Side-chain swaps in a nanobody against a BMC domain protein

A cysteine in the first strand of the target marks the site studied here, where that strand lies beside a helix bearing both hydrophobic and charged side chains. The target is a BMC circularly permuted domain-containing protein from the Terrabacteria group. All structures and binding outcomes here are computed predictions, and none comes from an experiment.

Target sequence: MECRIIKSPGEGTLAILNRRKGSGPRAELDAPDAIGLVQGKLIEMVCAADIAEKAVGVTVEDIRGSCPQNMIMLAIFGDTASVLAAIEEIKRREKNKEW

Starting nanobody: QVQLVETGGGLVQPGGSLRLSCTASGFISSFDWMRWVRQAPGKGLEWLSGISKDGTITTYADSVKGRFTISRDNAKNTLYLQMNSLQPDDTAVYFCAALRIKGVVDLNNPDPYGYWGQGTQVTVSS

The predicted pose of the binder on its target:
Amino acid sequence: MECRIIKSPGEGTLAILNRRKGSGPRAELDAPDAIGLVQGKLIEMVCAADIAEKAVGVTVEDIRGSCPQNMIMLAIFGDTASVLAAIEEIKRREKNKEW
Amino acid sequence: QVQLVETGGGLVQPGGSLRLSCTASGFISSFDWMRWVRQAPGKGLEWLSGISKDGTITTYADSVKGRFTISRDNAKNTLYLQMNSLQPDDTAVYFCAALRIKGVVDLNNPDPYGYWGQGTQVTVSS
Repeated sequence: MECRIIKSPGEGTLAILNRRKGSGPRAELDAPDAIGLVQGKLIEMVCAADIAEKAVGVTVEDIRGSCPQNMIMLAIFGDTASVLAAIEEIKRREKNKEW
Repeated sequence: QVQLVETGGGLVQPGGSLRLSCTASGFISSFDWMRWVRQAPGKGLEWLSGISKDGTITTYADSVKGRFTISRDNAKNTLYLQMNSLQPDDTAVYFCAALRIKGVVDLNNPDPYGYWGQGTQVTVSS
């Protein structure tokens, strides 16, 4: 499972992600302090989303591909510490097979 | 370059307590995240606990939750690990490690924590 964190994302980076969010009409979002990106099997990304939301105060969104129903990546928005804590917990559970 | 140094290890009886310290040659407030990791004889690295820059977020592995407490004092430039109810299984070399994020970081990189101490030995034996 691939994990990245972007600290202080630029406006162009946010625009790319906002265009691909899986929810309905776009909502304007305040610029987050950080973005966590998680990519893997669909089941892994769904489990990771639940783990992130329960671990700390972050926002999760599915990122869609060319097909609107196709989730290709999980995005985690929040301050840097919260996004790090969420990803650390996701990776810990993957390593220990506790998901 | 910042160096991390652990102290406070030693020999302790089962059920005992120790407090480990990690001091930096630079400011620990410059790191986005710090953590404690241990390596038991003949085993791989085991993540134990992590703490945010301002100390408001702490995380623990299930194996130490309730027994170990991570804390930091940025004014004293020190990271702590309070270890209670120690058992022989806790025998290991304990390391502190730190992460500073610039732009994009690959968290699957084998060494996203680019700053490590040399470790301190903790031995729990009667």

Numbering is sequential along each chain, without an antibody scheme. In the starting model, CDR3 residues G103, V105 and L107 pair backbone to backbone with target K7, I5 and C3, while the other loops and the framework cover the helix. Each mutant is compared with the baseline, the best design so far.

The CDR2 swaps S52T and T59R weaken the modelled interaction. T52 rests against target A81, which serine only grazed, and R59 trades a marginal touch on target A85 for packing against E89. Binder I57, however, loses target A81. The larger side chains may disturb the loop's fit, and the starting design remains the baseline.

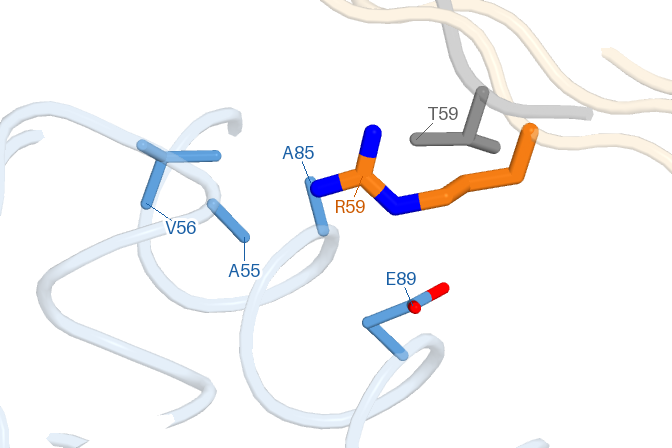
T59R near target A85 and E89, with the old side chain in gray, the new one in orange and target residues in blue. In every panel, a dashed line is a polar contact in that particular model; some don't hold up in repeat predictions, and the text doesn't count them.

With G114Y in CDR3, the modelled interaction gets stronger. Neither glycine nor tyrosine holds a steady target contact, so the effect may be indirect, perhaps through a less flexible loop. Binder V104 and L107 gain packing against target R4, and at target E88 a hydrogen bond from binder T59 replaces the salt bridge from binder R35. This mutant becomes the baseline.

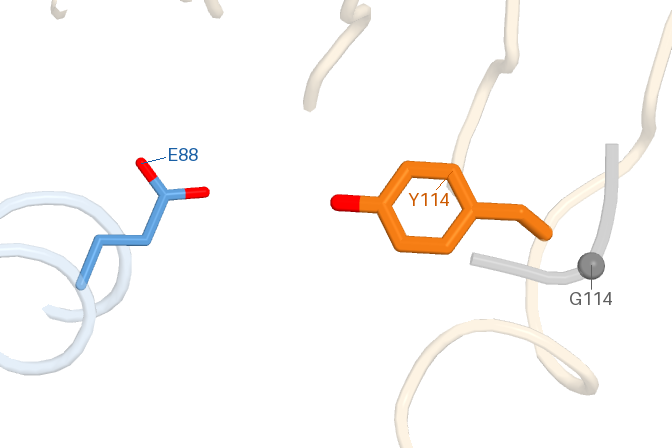
G114Y, shown with target E88.

D106Y in CDR3 gives a weaker modelled interaction. The aspartate both lies against target R4 and forms a salt bridge with it, whereas tyrosine keeps only the packing. Loss of the charge pair is the likely cost, and the swap is dropped.

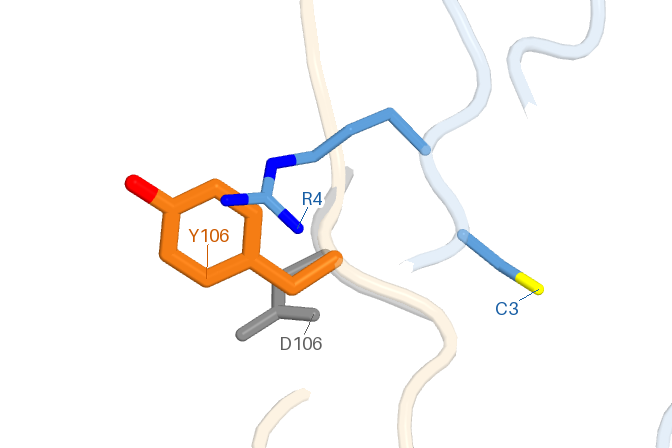
D106Y beside target C3 and R4.

Combining D32S in CDR1 with P110L in CDR3 makes the modelled interaction much weaker. Serine still meets target T80 but gives up the aspartate's packing and salt bridge with target K7. Leucine loses the proline's faint contact with target K91, and the salt bridge from binder D62 to target R92 also disappears. Lost charge pairing or an altered loop shape could be responsible, and neither swap is kept.

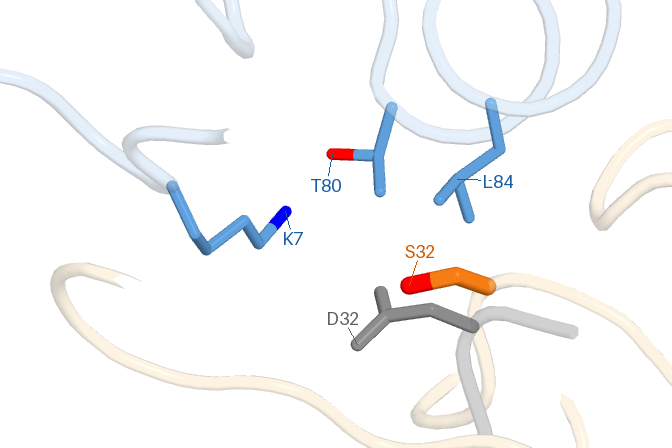
D32S with target K7, T80 and L84.

The CDR3 mutant G103I weakens the modelled interaction sharply. Glycine makes a backbone hydrogen bond with target K7, but the mutant cannot be placed reliably on the target, so its contacts are unknown. A bulky, branched side chain may not suit the space or backbone shape at this end of the paired segment. G103 stays.

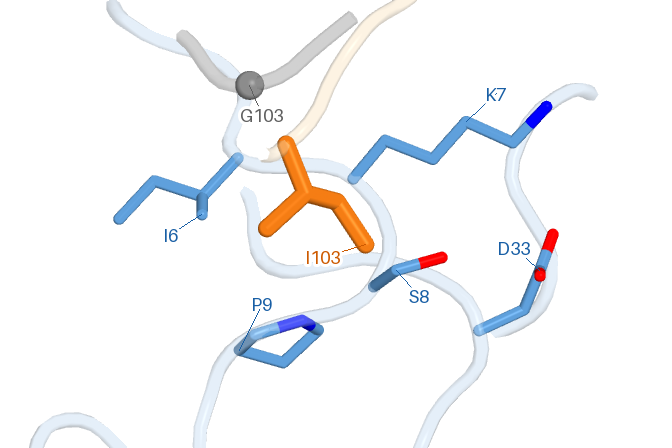
G103I laid onto the baseline pose, near target I6, K7, S8 and P9.

When D106Y is joined by L107G, the modelled interaction is far weaker. Y106 leaves target R4 for I5, forfeiting the salt bridge. The leucine reached between strand and helix to target I5, L84 and I87, but glycine only brushes target C3 and R4 and loses the backbone bond to C3. The drop exceeds that for D106Y alone, which suggests that filling this hydrophobic groove matters. Both swaps are discarded.

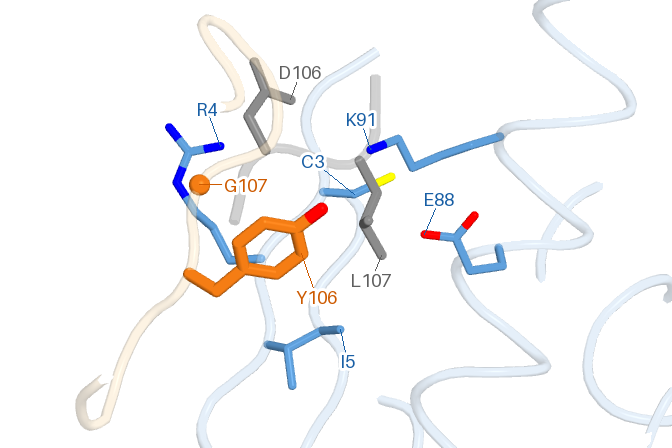
L107G and D106Y near target C3, R4, I5 and K91, with the old binder laid onto the new pose.

L107K on its own also leaves the modelled interaction much weaker. No dependable pose emerges to compare with the leucine's contacts. Lysine would plausibly bury a charge among hydrophobic side chains, close to the positive target K91, and the baseline keeps its leucine.

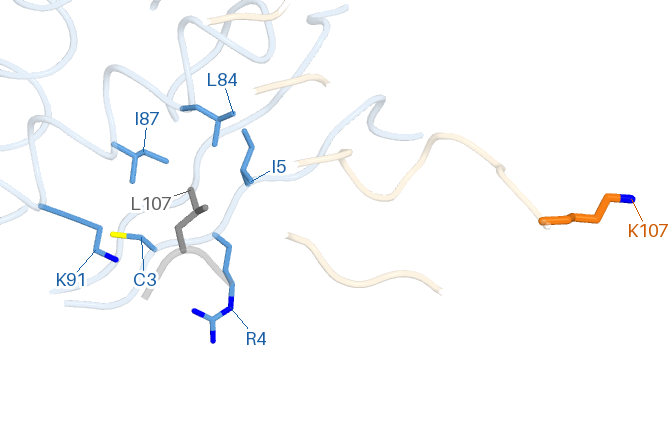
L107K laid onto the baseline pose, among target I5, L84, I87 and K91.

For G103S with L107Y, the modelled interaction gets weaker. Both backbone bonds, to target K7 and C3, survive. Tyrosine still contacts target I5, L84 and I87 and adds a hydrogen bond to E88, but binder L99 loses target L84 and binder W33 loses target A81. The groove seems to accept the ring at some cost to its neighbours, although serine may contribute. Neither swap carries forward.

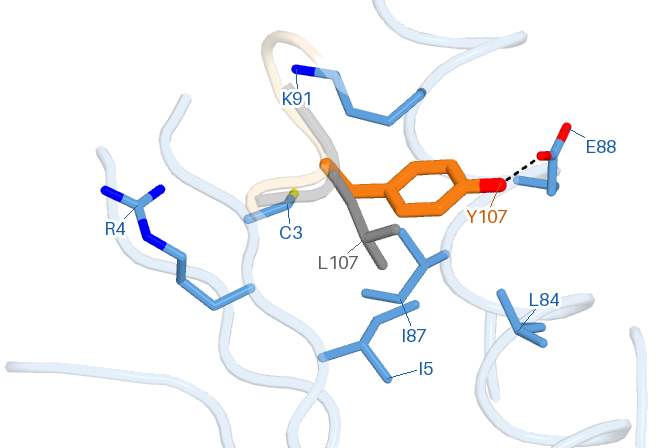
L107Y with target C3, I5, L84, I87 and E88.

A mutant carrying D32S, I57D and V105W, one in each CDR, shows a much weaker modelled interaction. Its placement is uncertain. In the baseline, D32 pairs with target K7, I57 covers target A81 and S82, and V105 lies along target I5. Removing a charge pair, putting a charge on a small neutral patch or crowding the strand could each do harm. The baseline is unchanged.

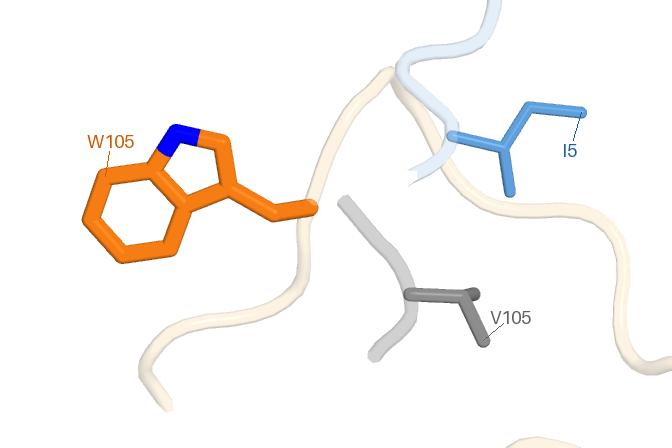
V105W laid onto the baseline pose, next to target I5.

Together, W33N, I101Y and V105D greatly weaken the modelled interaction. The original residues cover a largely hydrophobic surface: W33 on target A81 and L84, I101 on target I5, K7 and L84, and V105 on target I5. Small polar or charged replacements probably suit it poorly, and tyrosine may be too large. Without a trustworthy pose these remain inferences, and the mutant is set aside.

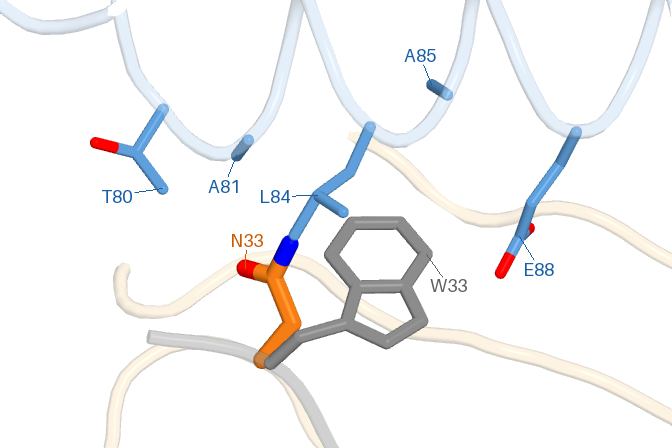
W33N laid onto the baseline pose, facing target A81, L84, A85 and E88.

Pairing D32S with I57W again makes the modelled interaction far weaker. The swaps remove the acidic partner of target K7 and put a large ring where isoleucine meets target A81 and S82. No clear pose results, and neither is retained. Every mutant containing D32S fares much worse, though that swap is never tested alone.

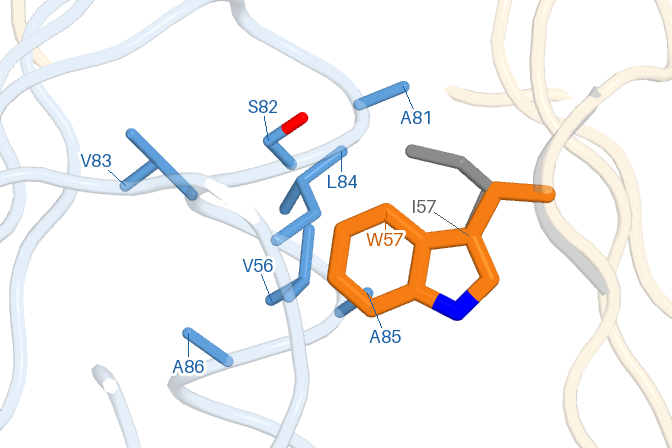
I57W laid onto the baseline pose, near target V56, A81, S82 and A85.

With S52Y, D106I and N108R, the modelled interaction weakens markedly. Y52 gains packing on target A81 and L84, but I106 cannot form the salt bridge to target R4. R108 makes a backbone hydrogen bond to target K91 in place of the asparagine's bonds to target M1, C3 and R4. Extra helix contact apparently fails to offset the losses along the strand, and the baseline stands.

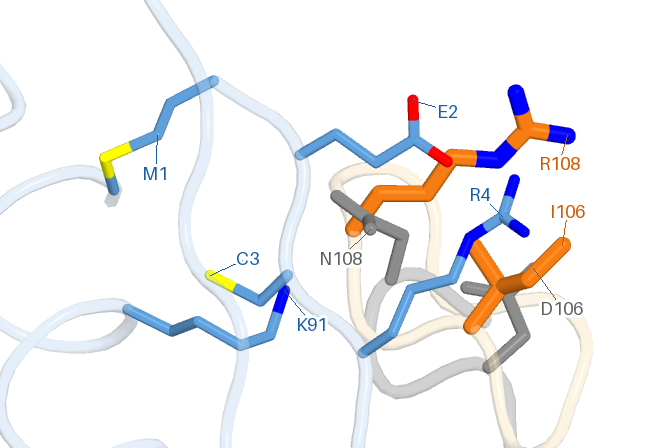
N108R and D106I with target M1, E2, C3, R4 and K91.

The swaps K53R, I101V and N108T strengthen the modelled interaction. R53 in CDR2 stays near the like charge of target K7, and V101 keeps target K7 and L84 while exchanging I5 for T80. T108 lets go of target M1, retains E2, C3 and R4, and adds a backbone-to-backbone bond with C3. Tighter strand pairing is a plausible cause, although no swap is isolated. All three enter the baseline.

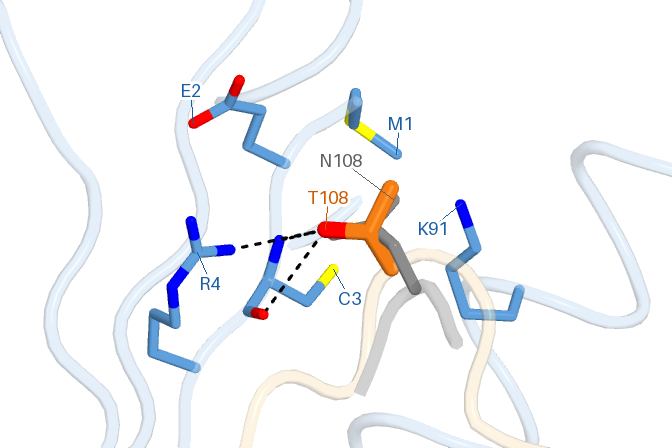
N108T beside target M1, E2, C3 and R4.

Adding S30R while reverting with R53K and T108N yields a weaker modelled interaction. Position 30 in CDR1 has no stable contact either way, and position 53 remains near target K7. N108 bonds to the backbone of target M1 but loses the threonine's contacts with target E2, C3 and R4. This points to T108 as useful without proving it, and the mutant is not adopted.

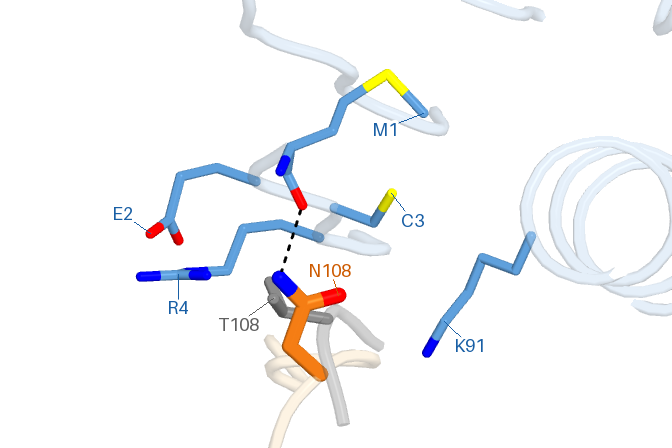
T108N beside target M1, E2, C3 and R4.

After P112K and Y113K in CDR3, the modelled interaction becomes stronger. Neither position steadily contacts the target before or after, but their neighbours engage the helix: P110 meets target K91, D111 forms a salt bridge with target K95, and Y114 hydrogen-bonds to target E88. Binder D62 also no longer sits near the like charge of target E98. The lysines may act by repositioning the loop, and both are carried forward.

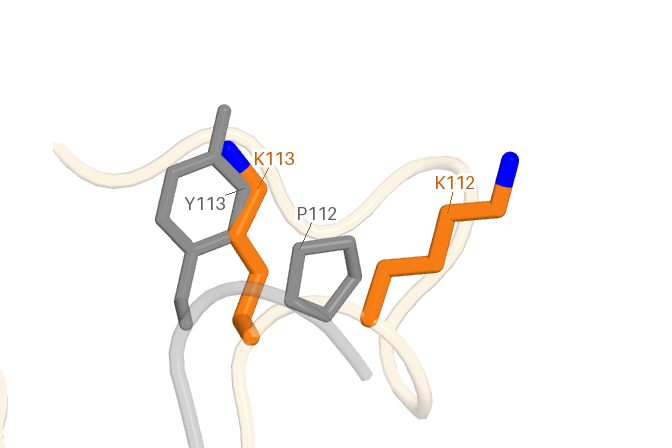
P112K and Y113K, with no target residue close enough to be drawn.

W33R in CDR1, combined with D106Y, makes the modelled interaction much weaker. In the baseline, W33 lies on target A85 and E88 and hydrogen-bonds to the latter, while D106 pairs with target R4. The mutant has no reliable pose. D106Y alone was costly on an earlier baseline, and removing the aromatic cover from the helix probably adds to that, so the swaps are rejected.

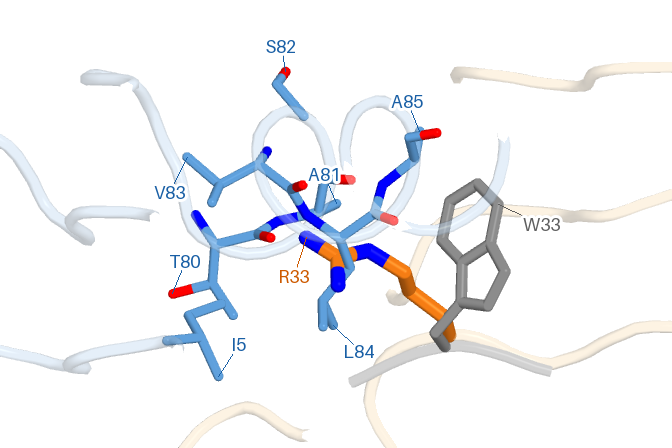
W33R laid onto the baseline pose, near target T80, A81, L84 and A85.

The best design overall carries K53R, I101V, N108T, P112K, Y113K and G114Y. Its modelled interaction is much stronger than that of the start, and its interface is predicted with confidence.

Final nanobody: QVQLVETGGGLVQPGGSLRLSCTASGFISSFDWMRWVRQAPGKGLEWLSGISRDGTITTYADSVKGRFTISRDNAKNTLYLQMNSLQPDDTAVYFCAALRVKGVVDLTNPDKKYYWGQGTQVTVSS

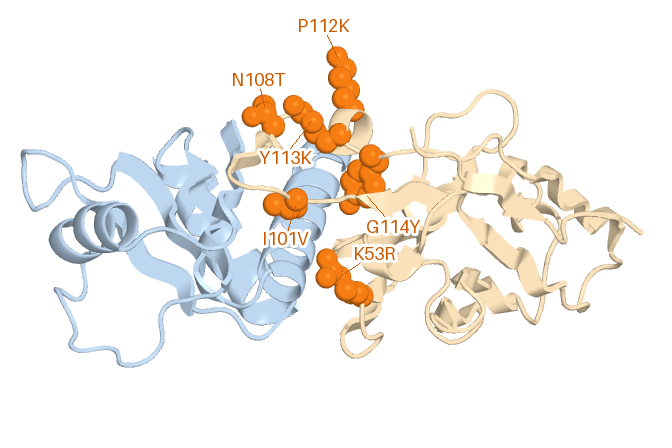
The whole final complex, with the target in pale blue, the binder in pale orange and side chains that differ from the start as orange spheres.

The predictions favor a binder whose CDR3 runs along the target's first strand, with backbone bonds from positions 103, 105, 107 and 108 to target K7, I5 and C3. Within that segment they prefer glycine at 103, aspartate at 106 opposite target R4, leucine at 107 against target I5 and I87, and probably threonine at 108. Evidence from combined swaps also supports an acid at binder position 32 for target K7, tryptophan at 33 on the helix, and modest hydrophobic side chains at 57, 101 and 105. Binder K112, K113 and Y114 accompany a loop that reaches the charged target residues E88, K91 and K95, so positions without direct contact deserve attention too. The changes to avoid, according to the models, are branched bulk at binder position 103, a charge or a missing side chain at 107, and removal of the acids that face target R4 and K7.